Scientist: How does a nanobody hold a largely helical site that mixes greasy aromatic side chains with charged glutamates? The target is the plasmid maintenance system antidote protein, or possibly one domain of it: MYVKIGDEIAFHPGECLEEFVESCRMTPYQLASKIGMDVDYVQGLIDGSQSVTKEFAKTMADHYGFADDGQFWLNLQETFDKKVGDRDV

The starting nanobody is: DVQLVESGGGLVQAGGSLRVSCAASGRTSILNGMGWFRQAPGKEREFVAAISLRDGSTYYADSVKGRFTISRDSAKNTVYLQMNSLKPEDTAVYYCAAGFMRSARALSDEVFMAYWGQGTQVTVSS

In silico complex, binder last:
């Protein structure tokens, strides 16, 4: 999911997650099973209805070797939230 | 799980050329794009160039367009940045980065870069 804000685009972390699972030749369902997380949560991340949590970020880091307990995923969420929050006013 | 190692940095005179390289190792099959960012002393890190590993498309910062060329090895584990017509303001540590977004333009935002190299120094003397 992405949101247009004037001339800018705010990408939900799910855009990146979707590319990741596709590169791994997985479905979101298969990712959820592999990392032991709720499938509805993982699908919600991809479609933009859910937010990255510390649990998700840490779990991804444990399974796929992202540095700093998966701070990459938290940074994606923070960036999206700031862009959307700044433009709602 | 993915490691990026830059090489080829050095000292060069203004107007000169230099090529830097980035070798990716580990689980590289998950990568969809690679690129270069740079950081001068006292400045924020800025985008330089990116290449899609899916279709070979490229995207450049305006400050380097026409002077720098990003390319990749056909083996797809190494990307290069050919830097021509170098200026003193090109002096920086150059970082290789890689991520999952397949659009080179999207990769111009460093937030999409999941993996980073340690950097290589490029110094352009006047």
């Amino acid at each position: 999911m992405y949101v247009k804000i004037g001339d800018e685009i705010a990408f939900h972390p799910g855009e990146c997650l979707e590319e990741f699972v596709e590169s791994c030749r997985m479905t979101p369902y298969q990712l959820a099973s592999k990392i032991g997380m709720d499938v509805d949560y993982v699908q919600g991340l991809i479609d933009g209805s859910q937010s990255v949590t510390k649990e998700f970020a840490k779990t991804m880091a444990d399974h796929y070797g992202f540095a700093d307990d998966g701070q990459f995923w938290l940074n994606l969420q923070e960036t999206f939230d700031k862009k959307v929050g700044d433009r709602d006013v | 799980d993915v490691q990026l190692v830059e090489s080829g940095g050095g000292l060069v005179q203004a107007g000169g050329s230099l090529r830097v390289s980035c070798a990716a190792s580990g689980r590289t099959s998950i990568l969809n794009g690679m690129g270069w960012f740079r950081q001068a002393p006292g400045k924020e890190r800025e985008f330089v160039a990116a290449i899609s590993l899916r279709d070979g498309s490229t995207y450049y910062a305006d400050s380097v367009k026409g002077r720098f060329t990003i390319s990749r090895d056909s083996a797809k584990n190494t990307v290069y940045l050919q830097m021509n017509s170098l200026k003193p303001e090109d002096t920086a540590v150059y970082y290789c980065a890689a991520g999952f977004m397949r659009s080179a333009r999207a990769l111009s935002d460093e937030v999409f870069m999941a993996y980073w190299g340690q950097g290589t120094q490029v110094t352009v003397s006047s």

Colleague: Every structure and binding outcome here comes from computation, not experiment. Residues are numbered sequentially along each chain, without an antibody scheme. Each round compares one replacement in the binder with the reference, the best design so far.

Scientist: Does Y115R, in CDR3, weaken the interaction with the target?

Colleague: Yes, the predicted interaction is far weaker. The tyrosine only grazes the target's F66, while arginine lies against it, but the binder's F100 loses the target's E19. A positive charge may be unwelcome beside that aromatic ring.

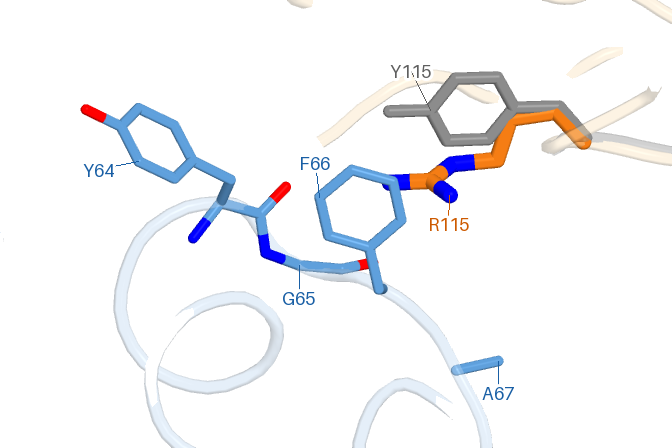
Y115R near the target's Y64, G65, F66 and A67, with the old side chain gray, the new one orange and target residues blue. Only one of the repeated predictions is pictured each time, with dashes for its possible hydrogen bonds; the discussion ignores those that don't recur across predictions.

Scientist: Consider R102D, also in CDR3. Does it raise, lower or preserve binding?

Colleague: It raises predicted binding, and this design becomes the reference. Arginine forms salt bridges with the target's E19 and E22, whereas aspartate has no lasting contact. Meanwhile the binder's I30 settles against the target's F20, S23 and C24. Removing the long side chain may allow a closer fit that outweighs the lost charge pairs.

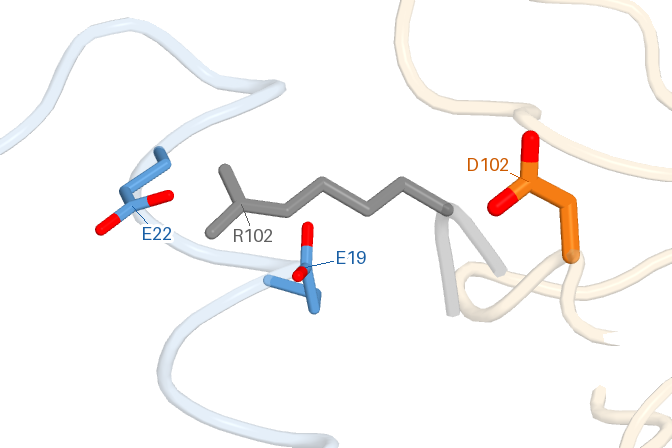
R102D beside the target's E19 and E22.

Scientist: Would ordering A114T give me a better binder than I have now?

Colleague: No, a far worse one is predicted. This CDR3 alanine rests against the target's F66 and F72, and with threonine the complex cannot be placed reliably. There is probably too little room for a branched, polar side chain.

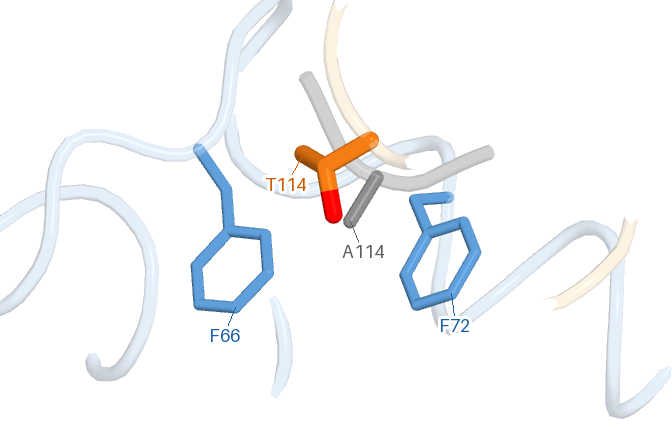
A114T with the target's F66 and F72.

Scientist: Does I30K, in CDR1, loosen the complex?

Colleague: Yes, greatly, according to the model. Isoleucine covers the target's F20, S23 and C24, but lysine only brushes its Y64. The binder shifts, and its F100 leaves the target's E19. A flexible, charged chain seems a poor cover for this mostly nonpolar patch.

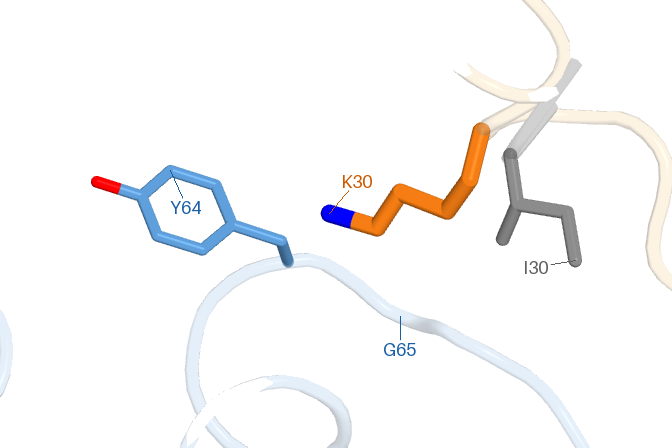
I30K near the target's Y64 and G65, with the old binder laid onto the new pose.

Scientist: Take N32A, in the same loop. Does binding rise, fall or hold?

Colleague: It is predicted to fall. Asparagine hydrogen-bonds to the target's S23, which alanine's methyl group cannot do. The binder's F100 also loses the target's E19, so that bond may help position the neighbouring loop.

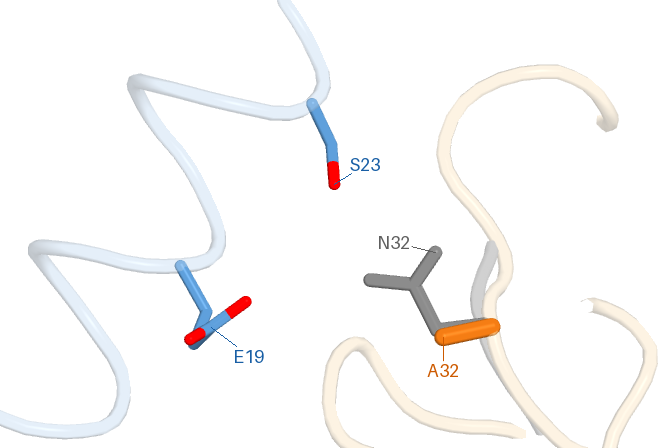
N32A with the target's E19 and S23.

Scientist: Would M101F, in CDR3, be a better binder to order?

Colleague: No, it is expected to be much worse. Methionine reaches the target's F11, E15 and C16. Phenylalanine keeps C16 and picks up E19, but gives up the other two. A rigid ring apparently cannot follow the path of the flexible chain.

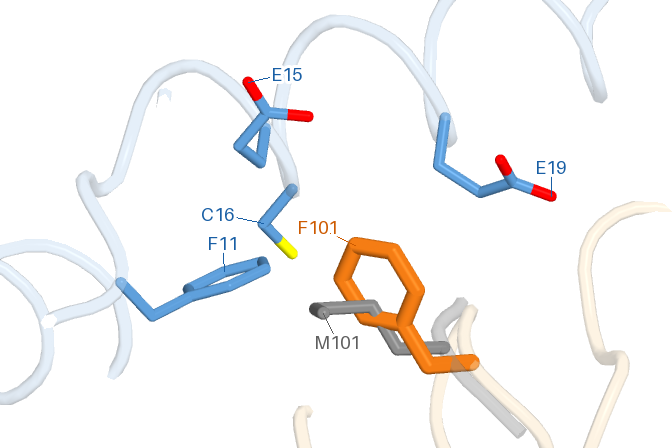
M101F among the target's F11, E15, C16 and E19.

Scientist: Does F100L, next door, weaken the interaction?

Colleague: Yes, sharply in the prediction. Phenylalanine sits among the target's C16, E19, F20 and F66, and leucine trades E19 for W73. The binder's I30 also loses the target's C24, and its M101 loses the target's F11. The broad ring may be what seats these neighbours.

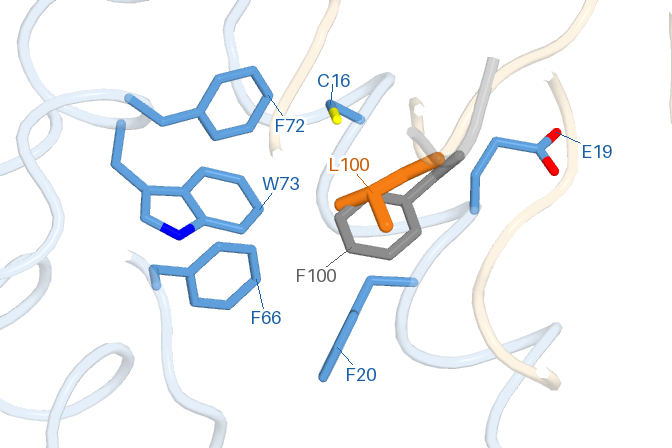
F100L among the target's C16, E19, F20, F66, F72 and W73.

Scientist: Consider Y115R again, now alongside R102D. Which way does binding go?

Colleague: Far down, as computed. In this reference, the tyrosine lies against the target's F66 and hydrogen-bonds to the backbone of its Y64. With arginine, no dependable arrangement of the complex emerges, so the charge looks unsuitable in both backgrounds.

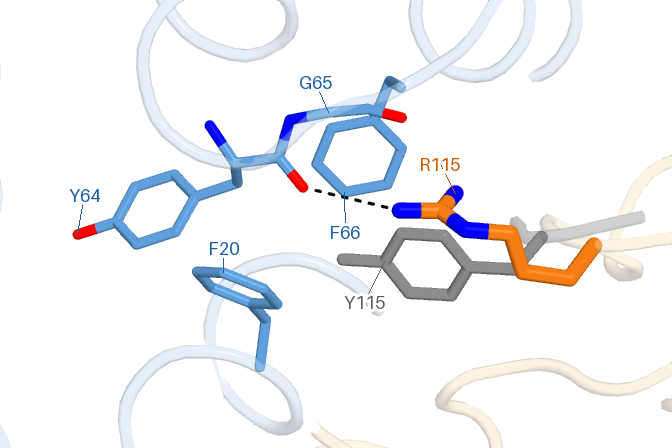
Y115R with the target's F20, Y64, G65 and F66.

Scientist: Would ordering F100M improve on what I have?

Colleague: No, the model makes it a far worse binder. It finds no trustworthy pose to replace the ring's fit against the target's C16, E19, F20 and F66. Methionine is greasy too, so hydrophobicity alone seems insufficient.

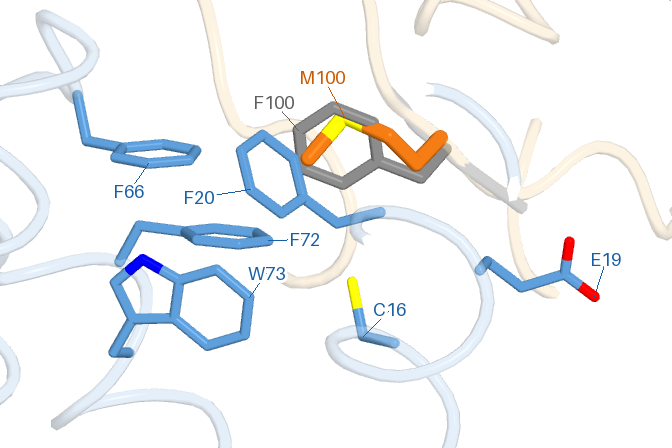
F100M laid onto the earlier design's pose, among the target's C16, E19, F20, F66, F72 and W73.

Scientist: Does Y115E weaken the binder's hold?

Colleague: Yes, the predicted hold is much weaker. Glutamate keeps neither of tyrosine's contacts with the target's Y64 and F66. The binder's I30 loses its packing, and its D102 comes near the target's like-charged E19. A new salt bridge from the binder's D109 to the target's K83 does not compensate. Either charge at 115 appears a poor substitute for a ring.

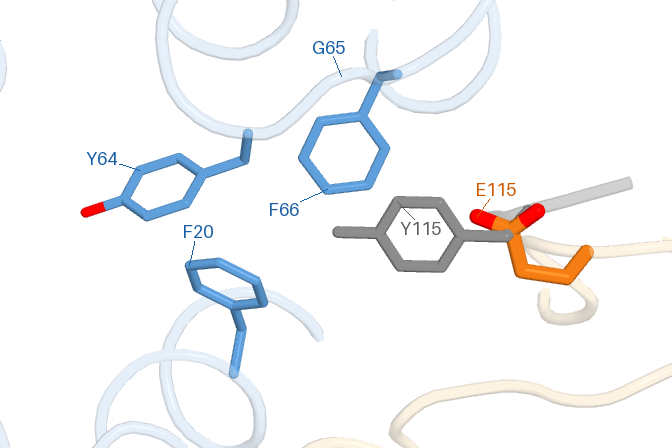
Y115E with the target's F20, Y64, G65 and F66.

Scientist: Consider A114G. Does it raise, lower or preserve binding?

Colleague: It lowers modelled binding. Glycine gains a backbone hydrogen bond with the target's A67, but lacks the methyl group that meets the target's F66 and F72. Together with threonine's result, that suggests a space sized for alanine.

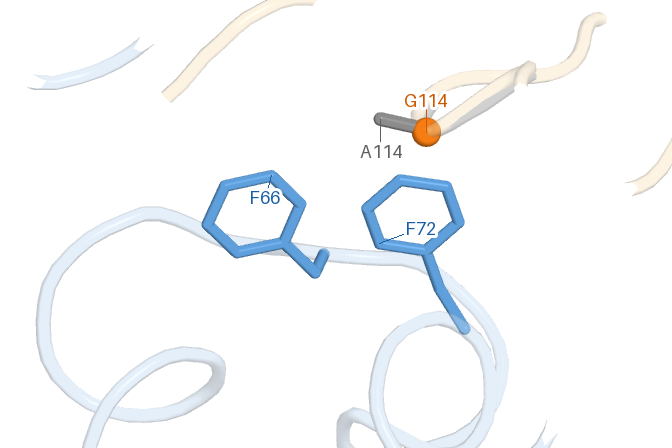
A114G with the target's F66 and F72.

Scientist: Would I get a better binder by ordering M101V?

Colleague: No, expect a far worse one. Valine touches only the target's C16, dropping F11 and E15, and the binder's F100 loses the target's E19. Like phenylalanine, valine seems to lack methionine's slender reach.

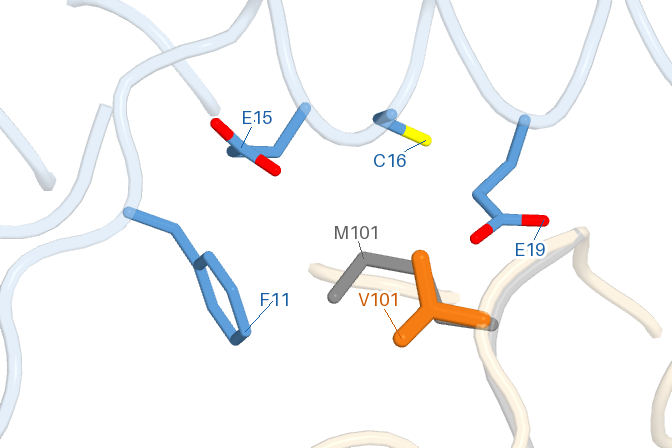
M101V among the target's F11, E15, C16 and E19.

Scientist: Does R54Y, in CDR2, weaken the interaction?

Colleague: Yes, it is predicted to. Arginine forms a salt bridge with the target's E19, and neutral tyrosine finds no stable partner. The binder's I30 and F100 both lose some packing too. Unlike the one from position 102, this charge pair seems to support the fit around it.

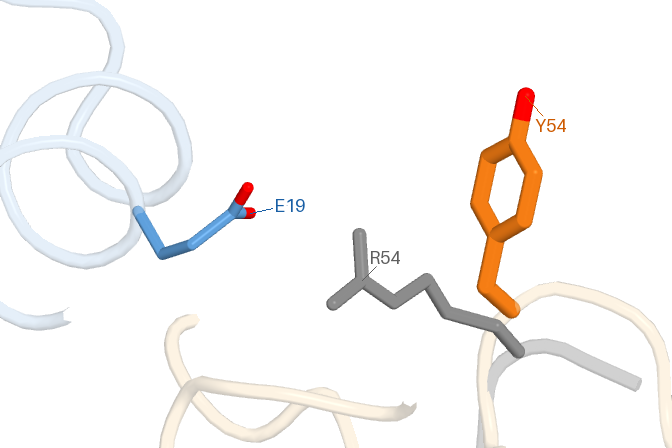
R54Y beside the target's E19.

Scientist: Take F100I. Is binding raised, lowered or preserved?

Colleague: Lowered in the prediction, though less than with leucine or methionine. Isoleucine meets the same target residues as phenylalanine, so its own contacts do not explain the drop. As with leucine, however, the binder's I30 loses the target's C24, and its M101 loses the target's F11.

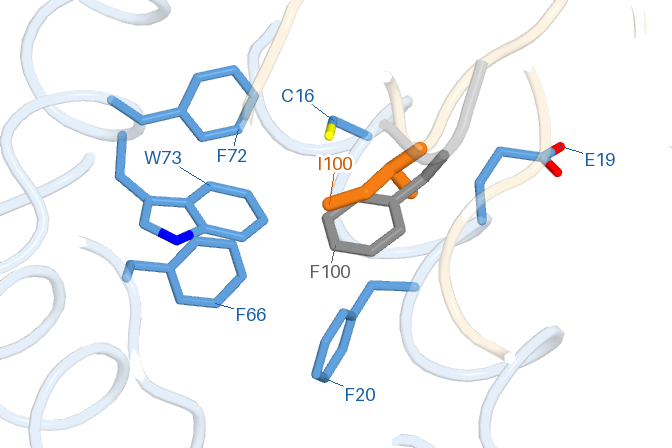
F100I among the target's C16, E19, F20, F66, F72 and W73.

Scientist: Would ordering S52N, in CDR2, give me a better binder?

Colleague: No, a roughly equivalent one is predicted, and the reference stays. Neither side chain engages the target consistently. The binder's R105 gains the target's I9 while the binder's I30 and M101 lose some packing, and these changes may offset each other.

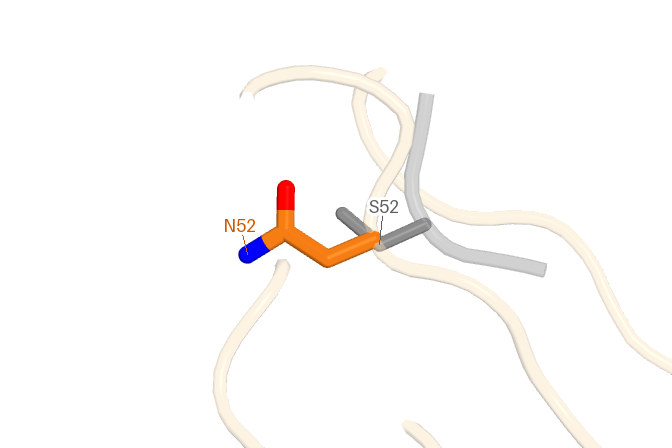
S52N, with no target residue close enough to be drawn.

Scientist: Does F100K weaken the complex?

Colleague: Yes, severely by prediction, and no reliable pose remains. Lysine would bring a charge where the ring meets the target's C16, F20 and F66, a cost that the nearby E19 apparently cannot repay.

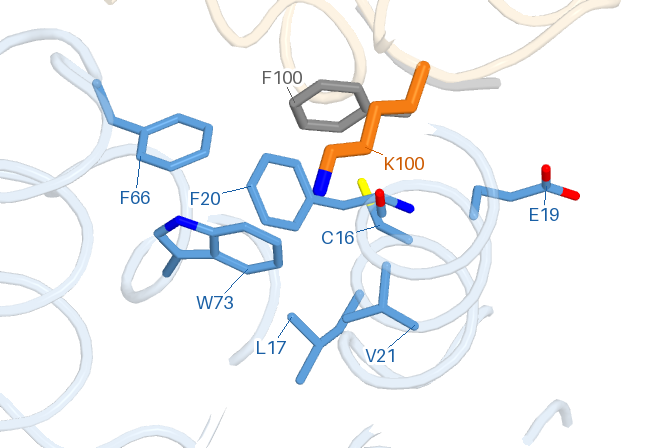
F100K laid onto the earlier design's pose, among the target's C16, L17, E19, F20, V21, F66 and W73.

Scientist: Consider F112Y, in CDR3. Does binding rise, fall or hold?

Colleague: It rises in the model, and this design becomes the reference. Tyrosine keeps the ring's packing against the target's F11 and L76 and adds a hydrogen bond to the F11 backbone. The binder's R105 also gains the target's I9 and is no longer close to its like-charged K83. The hydroxyl probably supplies a polar anchor without sacrificing nonpolar contact.

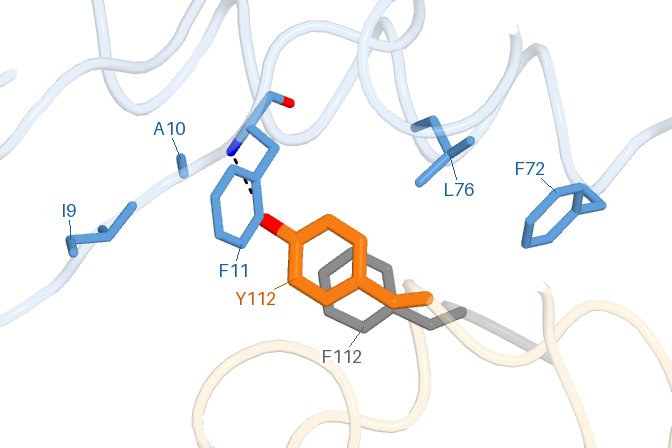
F112Y with the target's I9, A10, F11, F72 and L76.

Scientist: Would ordering Y115F give me a better binder?

Colleague: No, the prediction is about the same, so the tyrosine stays. Both rings lie against the target's F66, and in this reference the tyrosine shows no hydrogen bond to the target's Y64. The ring seems to matter more than its hydroxyl.

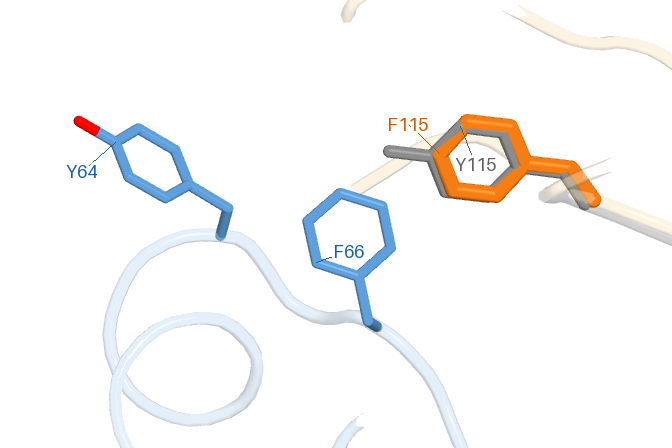
Y115F with the target's Y64 and F66.

Scientist: Which design comes out best overall?

Colleague: The one carrying R102D+F112Y, which is predicted to bind far better than the start, with a confidently modelled interface. Its sequence is: DVQLVESGGGLVQAGGSLRVSCAASGRTSILNGMGWFRQAPGKEREFVAAISLRDGSTYYADSVKGRFTISRDSAKNTVYLQMNSLKPEDTAVYYCAAGFMDSARALSDEVYMAYWGQGTQVTVSS

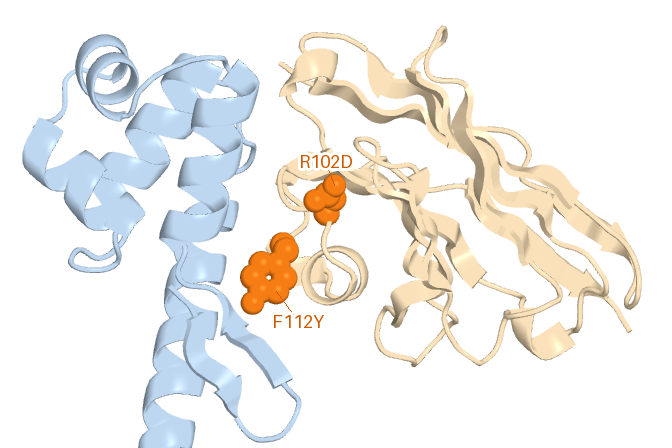
The whole final complex, with the target pale blue, the binder pale orange and the side chains that differ from the start as orange spheres.

Scientist: So what does this target want from a binder?

Colleague: The predictions favor a closely fitted, mostly nonpolar CDR3. They want phenylalanine at 100 against the target's C16, E19, F20 and F66, flexible methionine at 101 reaching its F11, alanine at 114 by its F72, and an aromatic ring at 115 on its F66. Tyrosine at 112 both packs and hydrogen-bonds at the target's F11. The binder's V111 and R105 also make contact, but neither is varied here.

Outside CDR3, the predictions favor nonpolar I30 and hydrogen-bonding N32 at the target's S23, and positive R54 opposite its E19. They prefer aspartate to arginine at 102, despite the lost salt bridges. They argue against charges at 30, 100 and 115, against growing or shrinking 114, and against assuming that one greasy side chain can stand in for another at 100 or 101.